# Shaping an antibody around a tyrosine on an excisionase-family domain

A tyrosine projects from a helix of the target, an excisionase-family DNA binding domain, with arginines nearby on the same helix and on neighbouring strands. Its ring offers a greasy face and its hydroxyl a hydrogen bond. The binder is an antibody Fv, with VH and VL each numbered sequentially. All structures and binding effects described here come from computation, and none is an experimental result.

Target: MDEKLLYRVSDVAACLSLSRTKVYELVRSGTLPSVRIGSTRRVRGADLAAYVDSLERVSAEVLAEAVVAR

Starting Fv: VH: QVQLVQSGGEVKKPGASVKVSCKASGYTDRLQEMSWVRQAPGQGLEWMGWIDKAIDFIKYAQKVQGRVSMTIDTHTSTANMELRSLRSDDTAVYYCAKPREGSGNGFNQYGLDVWGQGTTVTVSS VL: DVVMTQSPLSLPVTLGQPASISCRSSQSLLNSKGNNMLSWFQQRPGQSPRRLIYKASNRDSGVPDRFSGSGSGTDFTLKISRVEAEDVGVYYCMQDLKVPLTFGGGTKVEIK

A model of the two together, with the target as the first chain:
Amino acid sequence: MDEKLLYRVSDVAACLSLSRTKVYELVRSGTLPSVRIGSTRRVRGADLAAYVDSLERVSAEVLAEAVVAR
Amino acid sequence: QVQLVQSGGEVKKPGASVKVSCKASGYTDRLQEMSWVRQAPGQGLEWMGWIDKAIDFIKYAQKVQGRVSMTIDTHTSTANMELRSLRSDDTAVYYCAKPREGSGNGFNQYGLDVWGQGTTVTVSS
Amino acid sequence: DVVMTQSPLSLPVTLGQPASISCRSSQSLLNSKGNNMLSWFQQRPGQSPRRLIYKASNRDSGVPDRFSGSGSGTDFTLKISRVEAEDVGVYYCMQDLKVPLTFGGGTKVEIK
């Protein structure tokens, strides 16, 4: 598994299986912290992991009722 | 402080294209993001799209998807919005707007607090 | 898309009296940090919009303290404690929690 210290927004989208628009919303709101390097922005790997850890888990029973193909 | 100065008004025929430019001036870093908002005569504000070069992100409003292009030239600090295949209901004042420049690592700028003066585009035959 | 609904559409006010403008969103505007991602704008006749309030209740620099914002979740209010002649114009709320950004339909404030 390839782990980076800094991620591009496109990398974050791939890692989280989210759209680029959704990742942009998270970064813009500050929900997913970002840092500036020159004229670009990146997401720190530690902050990405912390974001994932902050998500609520759902039970297998609730997930089975969702009927969502993944 | 940061100011946004837009290109002058234009009269166009249906089917033509228009390019509205927006130059950032004042004390600021290189221009990295811009939103475009339009206002038809006597109507409210309508968001047209967003370009953010810092994170390589562009999103257009669905109503204009396929007819609009937004770019930023960081060398000249100039944003451009091109609207193609103009129709009479594209007659509006077009604004560029962006969040105020944050301090430090402040990507958390909210809203649209710097606005250009507006560019009137009239589409008539 | 998040639908923003303003009321009233037209608000004639006597000079020196208070004014109140309502904005409702089709979904909560609270972000994960507890901030309401709602802004208020003023557009005077013939001018560009000017932001007055951000994050529902924070006044921008240079905005007179007679302007105040309140509300949370889906219901928001802009108040002008004493309307002055320079307050004539159209007021818009805007959400910036979700893309696309969306505006309310506007409230025209005028002196009667």

At the start, that tyrosine, target Y24, is surrounded by VH W50, D52, I55 and F57 from CDR-H2 and VH F107 from CDR-H3. VL meets the helix around target E25 and R28, and the loop beyond it. Each variant is built on the running best and compared with it.

## The loop after the helix and the residues around target Y24

VL K33L, in CDR-L1, leaves computed binding about level. The lysine hydrogen-bonds to the backbone of target G30, whereas leucine simply rests against G30 and T31. Small contact gains and losses appear elsewhere. The lysine's hydrogen bond seems dispensable, and the starting design remains the running best.

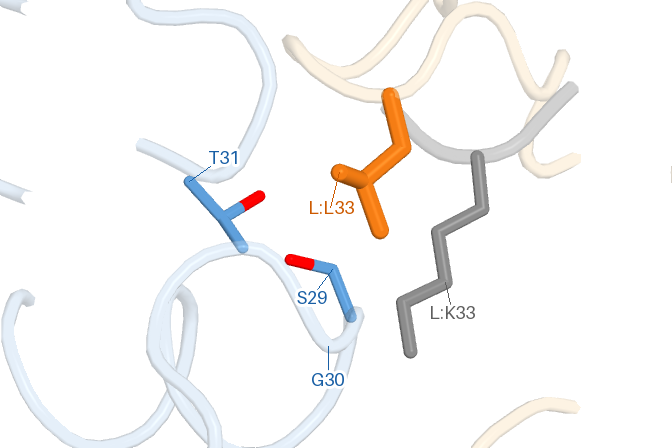
VL K33L beside target S29, G30 and T31, with the old side chain gray, the new one orange and target residues blue. Throughout, dashed lines are the polar contacts of just the one model drawn; a bond that most other predictions lack is treated as absent in the text.

VH F57L, G104N and N108T together come out behind in the prediction. The variant cannot be placed reliably on the target, so its contacts are unknown. VH F57 had lain against target T21 and Y24, while in CDR-H3, G104 only grazed target R36 and N108 had no lasting contact. Losing the ring is a plausible cause, though the swaps cannot be separated.

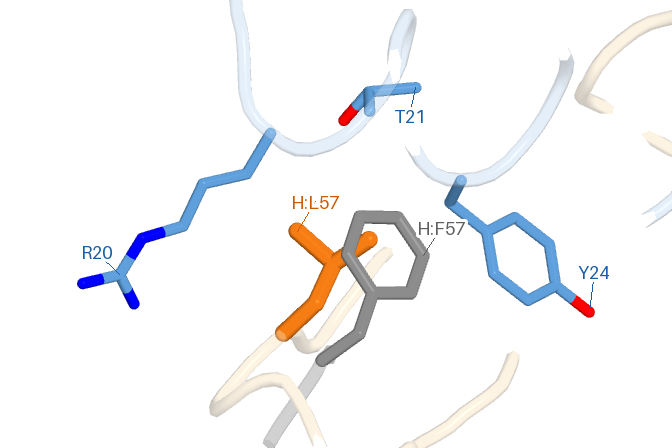
VH F57L with target R20, T21 and Y24.

With VH W50Q, the ranking hardly moves. Tryptophan hydrogen-bonds to target Y24 and lies against both Y24 and R28. Glutamine gives up R28 but preserves the bond and the contact with Y24, which suggests that a smaller polar side chain can do the essential work. Tryptophan stays.

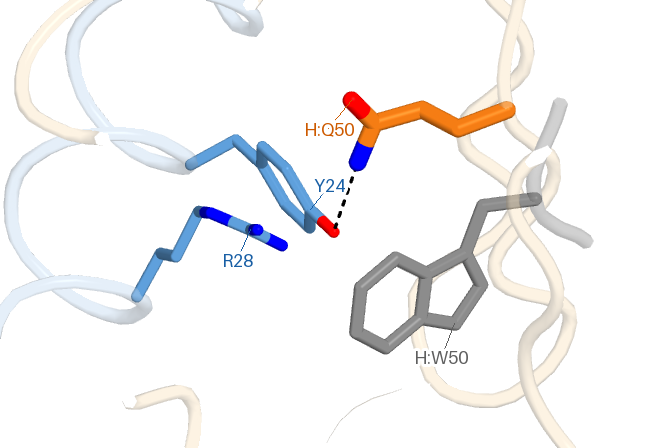
VH W50Q with target Y24 and R28.

The modelled interaction gets weaker with VH E33R, D52N and F107N, and no dependable binding position emerges. Previously, VH E33 brushed target Y24, D52 hydrogen-bonded to it, and F107 nestled among target Y24, V27, R28 and R41. The swaps remove a ring and add net positive charge opposite an arginine-rich surface. Either could hurt.

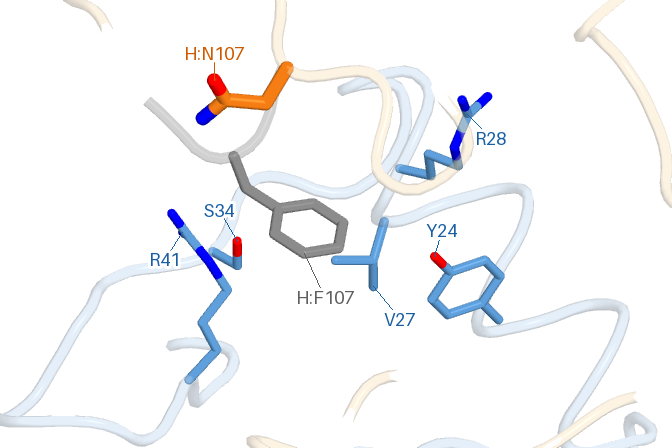
VH F107N, with the variant overlaid on the earlier pose, near target Y24, V27, R28, S34 and R41.

VH F57V with F107E ranks worse, again without a trustworthy placement. Both phenylalanines had flanked target Y24. Valine has less reach, and glutamate, though its charge might suit the arginines, cannot supply a broad nonpolar face. The share of each swap is unknown.

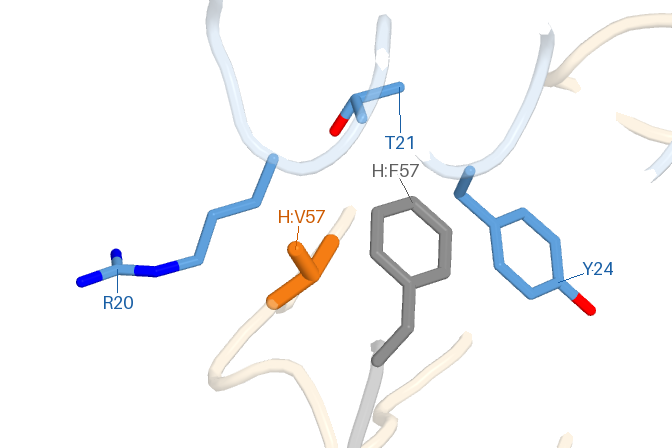
VH F57V with target R20, T21 and Y24.

Computed binding goes down for VH D29G and F57I combined with VL K33Y, and the arrangement of the complex is uncertain. The swaps remove the salt bridge from VH D29 in CDR-H1 to target R36, the ring beside target T21 and Y24, and the lysine that bonded to target G30. VH F57 is a recurring suspect, but has so far changed only alongside other residues.

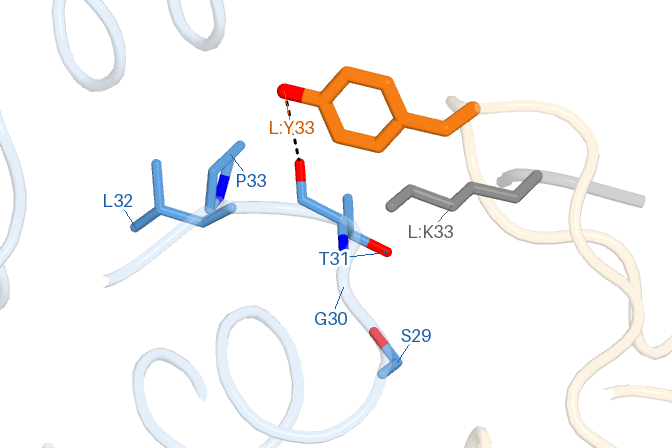
VL K33Y with target S29, G30, T31, L32 and P33.

## The end of the helix and the patch near target V9

VL M37F comes out ahead in the prediction. This CDR-L1 methionine had no stable contact with the target, whereas phenylalanine reaches target S29 at the end of the helix. A hydrogen bond from VL S32 to target T31 disappears, so the rigid ring probably more than compensates by filling space at the rim. This variant becomes the running best.

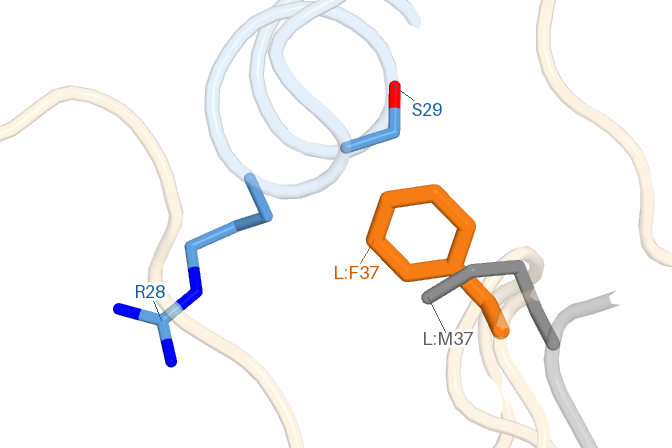
VL M37F with target R28 and S29.

VH I55L with VL S32T makes the modelled interaction much stronger. Isoleucine touched target V9, Y24 and R41 and made a backbone hydrogen bond to R20. Leucine loses that bond but extends the nonpolar contact to target V27, and neighbouring VH A54 settles against target R41. VL position 32 only skims target T31 before and after. The contacts point to leucine, whose branch sits farther from the backbone, as the better fit, although this variant alone cannot prove it. Both swaps are carried forward.

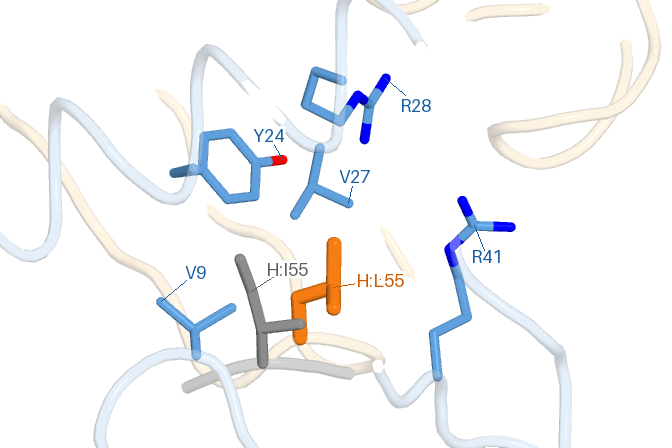
VH I55L with target V9, Y24, V27, R28 and R41.

## CDR-H2 between helix and strand

VH F57L, this time alone, falls far behind in the prediction. Phenylalanine covered target T21 and Y24, while leucine meets V9 and Y24 and the whole Fv shifts. VH D52 loses its hydrogen bond to target Y24, and VL N31 trades the backbone of target S29 for T31. The flat ring appears to set the binder's position in a way that a branched side chain does not, which fits the earlier leucine, valine and isoleucine variants too.

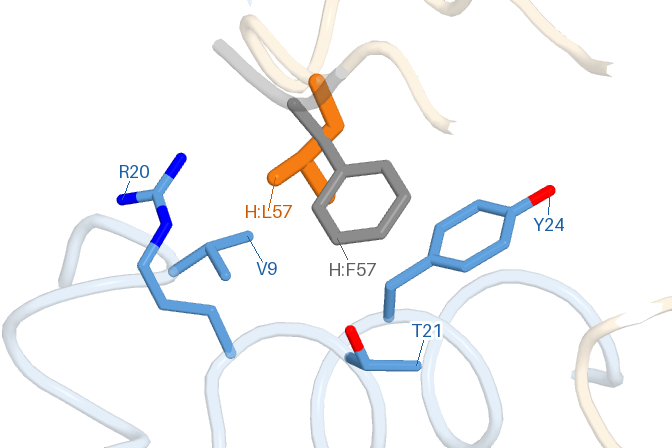
VH F57L with target V9, R20, T21 and Y24.

VH A54S and D56E together with VL K98Y rank better. VH S54 keeps the backbone-to-backbone hydrogen bond with target R41, though it no longer touches T40. VH D56 had made a backbone hydrogen bond to target R20, and the longer glutamate instead forms salt bridges with R8 and R42. In CDR-L3, tyrosine preserves contact with target E25 while removing a positive charge close to target K22.

Elsewhere, VL D96 replaces VH E33 as the salt-bridge partner of target R28, and VL K33 exchanges its hydrogen bond for contact with target G30 and T31. Better charge matching is a likely explanation, but no swap can be credited alone. All three enter the running best.

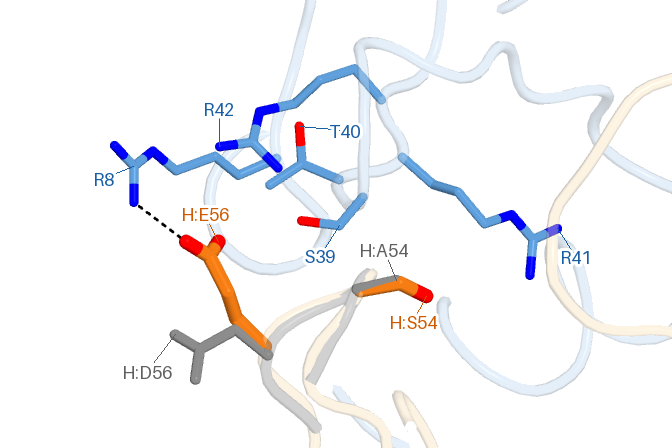
VH A54S and D56E with target R8, S39, T40, R41 and R42.

## CDR-H3 and the rim

VH N108Y makes little difference to computed binding. Asparagine had no persistent partner, and tyrosine leans against target R28. Aromatic rings often pair well with arginine, but this added contact brings no evident benefit, and the swap is set aside.

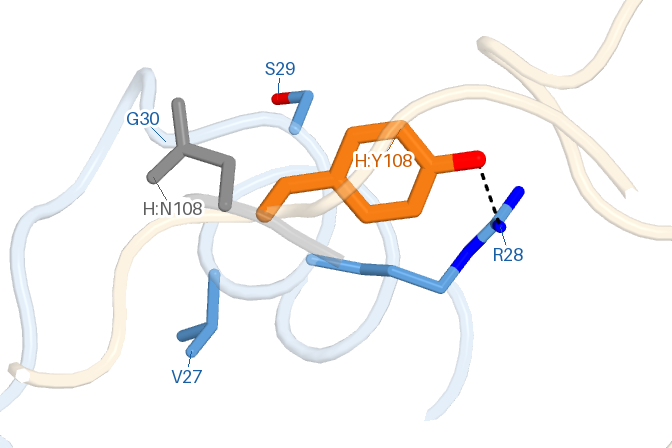
VH N108Y with target V27, R28, S29 and G30.

The ranking also holds steady with VH N105Q. Neither amide engages the target consistently, although nearby VH Q109 gains contact with target R28. Lengthening a side chain that has no partner seems to matter little, so asparagine stays.

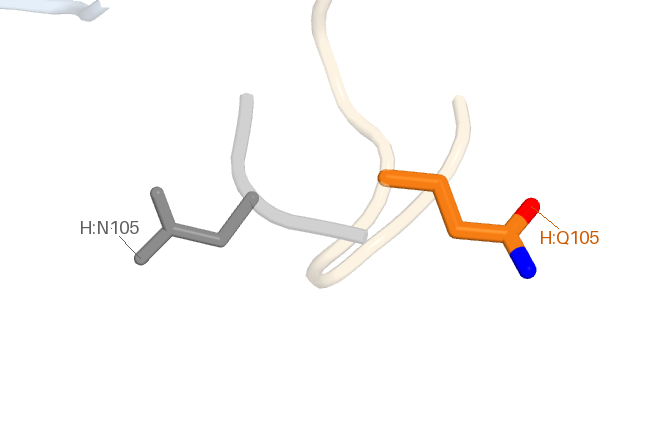
VH N105Q, with the old binder overlaid on the new pose and no target residue close enough to draw.

VL T32S, which restores the original serine, comes out about even in the prediction. Either residue only grazes target T31. This strengthens the inference that VH I55L supplied the earlier large gain. The running best keeps its threonine.

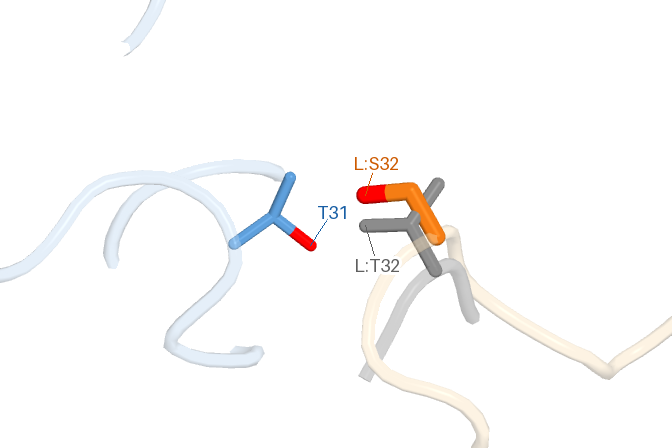
VL T32S beside target T31.

## Facing target R41 and R28

Computed binding drops sharply with VH L55D and VL D96V. Aspartate at VH 55 gains a salt bridge to target R41 and still touches V9 and Y24, but loses V27. VH S54 loses its close fit against target R41, and VH E56 its bridge to R42. In CDR-L3, valine abandons the salt bridge to target R28. Putting a charge in a greasy patch and taking one away from an arginine could both be costly, and the new bridge does not make up the difference.

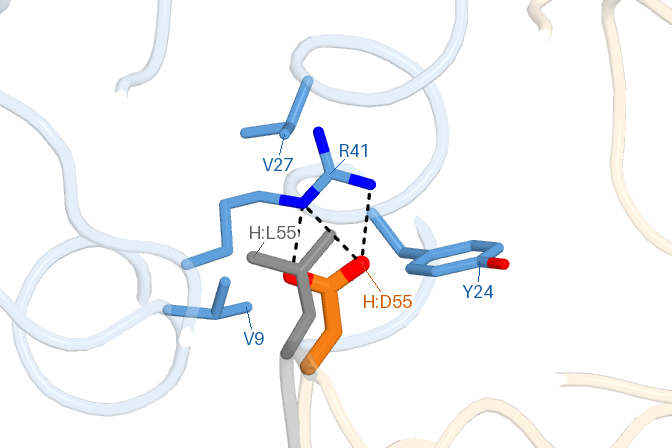
VH L55D with target V9, Y24, V27 and R41.

## CDR-L1 along target S29 to T31

VL N31W ranks worse. Asparagine hydrogen-bonds to the backbone of target S29, whereas tryptophan lies against S29 and bonds to T31. Nearby VL K33 loses contact with target G30 and T31. The large ring may be awkward to accommodate here.

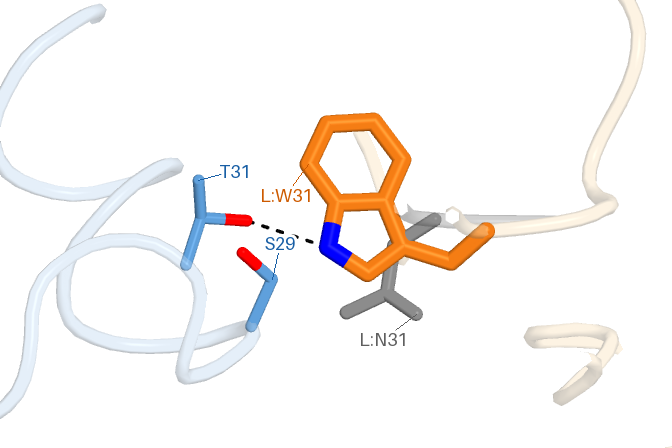
VL N31W with target S29 and T31.

With VL N31L, the modelled interaction is essentially unchanged. Leucine gives up the same backbone hydrogen bond and only brushes target S29 and T31. The VL K33 contacts disappear again, as does that of VH Q32 with target S39. The shared losses therefore do not explain tryptophan's result, leaving bulk as a possible reason. Asparagine is retained.

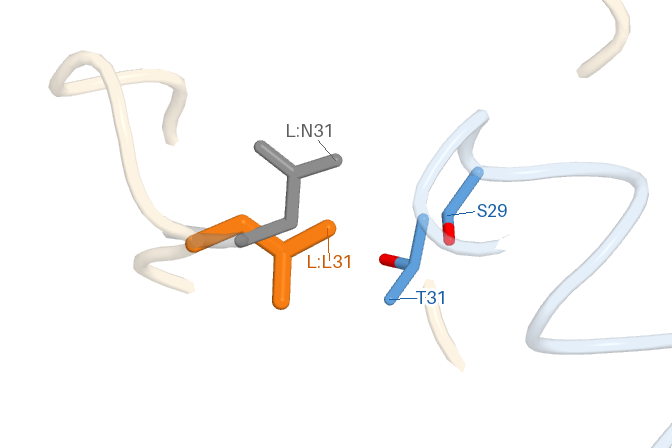
VL N31L with target S29 and T31.

## The periphery and the patch near target V27

VH E101Y with VL K33L ranks about the same. Neither glutamate nor tyrosine at this CDR-H3 position holds a steady contact. VL L33 keeps target G30 but lets go of T31. As before, the lysine's charge appears unnecessary, and neither swap is adopted.

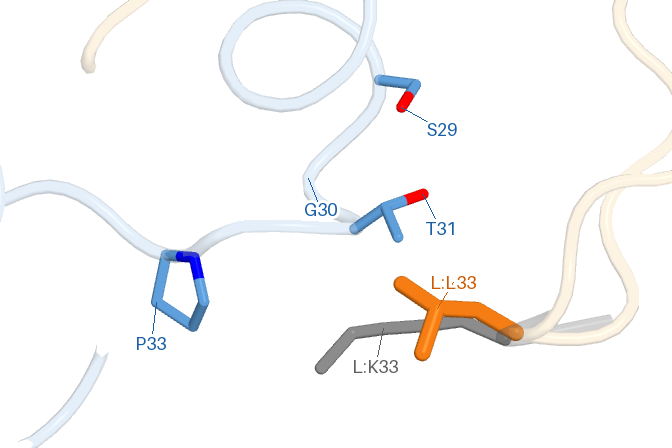
VL K33L with target S29, G30, T31 and P33.

VH L55G with N108D comes out far behind in the prediction, with no reliable placement on the target. Glycine removes the side chain that filled the space among target V9, Y24, V27 and R41, and also loosens the loop. VH N108 had no lasting contact and tolerated tyrosine, so losing leucine is the likelier cause, though harm from the new aspartate cannot be excluded.

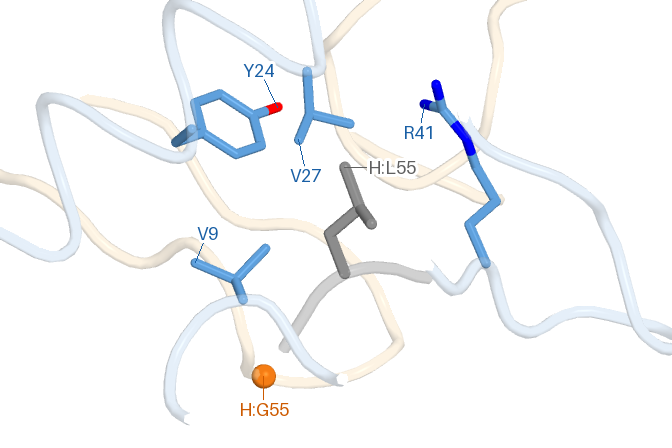
VH L55G, with the variant overlaid on the earlier pose, near target V9, Y24, V27 and R41.

## What this target wants

The overall best carries VH A54S, I55L and D56E with VL S32T, M37F and K98Y. It ranks far better than the start, and its predicted interface is moderately confident.

Final Fv: VH: QVQLVQSGGEVKKPGASVKVSCKASGYTDRLQEMSWVRQAPGQGLEWMGWIDKSLEFIKYAQKVQGRVSMTIDTHTSTANMELRSLRSDDTAVYYCAKPREGSGNGFNQYGLDVWGQGTTVTVSS VL: DVVMTQSPLSLPVTLGQPASISCRSSQSLLNTKGNNFLSWFQQRPGQSPRRLIYKASNRDSGVPDRFSGSGSGTDFTLKISRVEAEDVGVYYCMQDLYVPLTFGGGTKVEIK

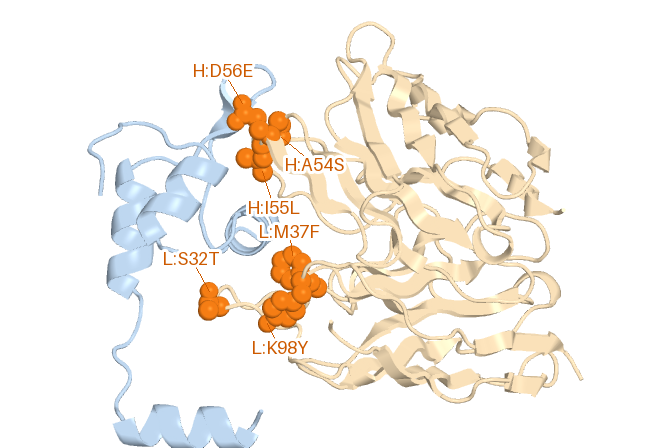
The whole final complex, with the target pale blue, the binder pale orange and side chains that differ from the start shown as orange spheres.

The predictions favor a close nonpolar fit around target Y24, supplied by CDR-H2. VH 57 prefers phenylalanine against target T21 and Y24, and VH 55 prefers leucine reaching V9 and V27. VH W50 and D52 add hydrogen bonds to target Y24, with glutamine tolerated at VH 50, while the backbone of VH 54 pairs with target R41.

Around this core, the favored design sets acids opposite arginines: VH E56 at target R8 and R42, and VL D96 at target R28. It places a neutral tyrosine at VL 98 beside target E25. These choices were examined only in combinations, whereas phenylalanine at VL 37, against target S29, improves the prediction alone.

The predictions argue against branched aliphatic replacements for VH F57 and tryptophan at VL 31, and probably against aspartate or glycine at VH 55. Replacing VH F107 also calls for caution, though it was never changed alone and is not among the final design's main contacts. Modest swaps at VL 32 and 33 or VH 105, and even an added ring at VH 108, leave computed binding much as it was.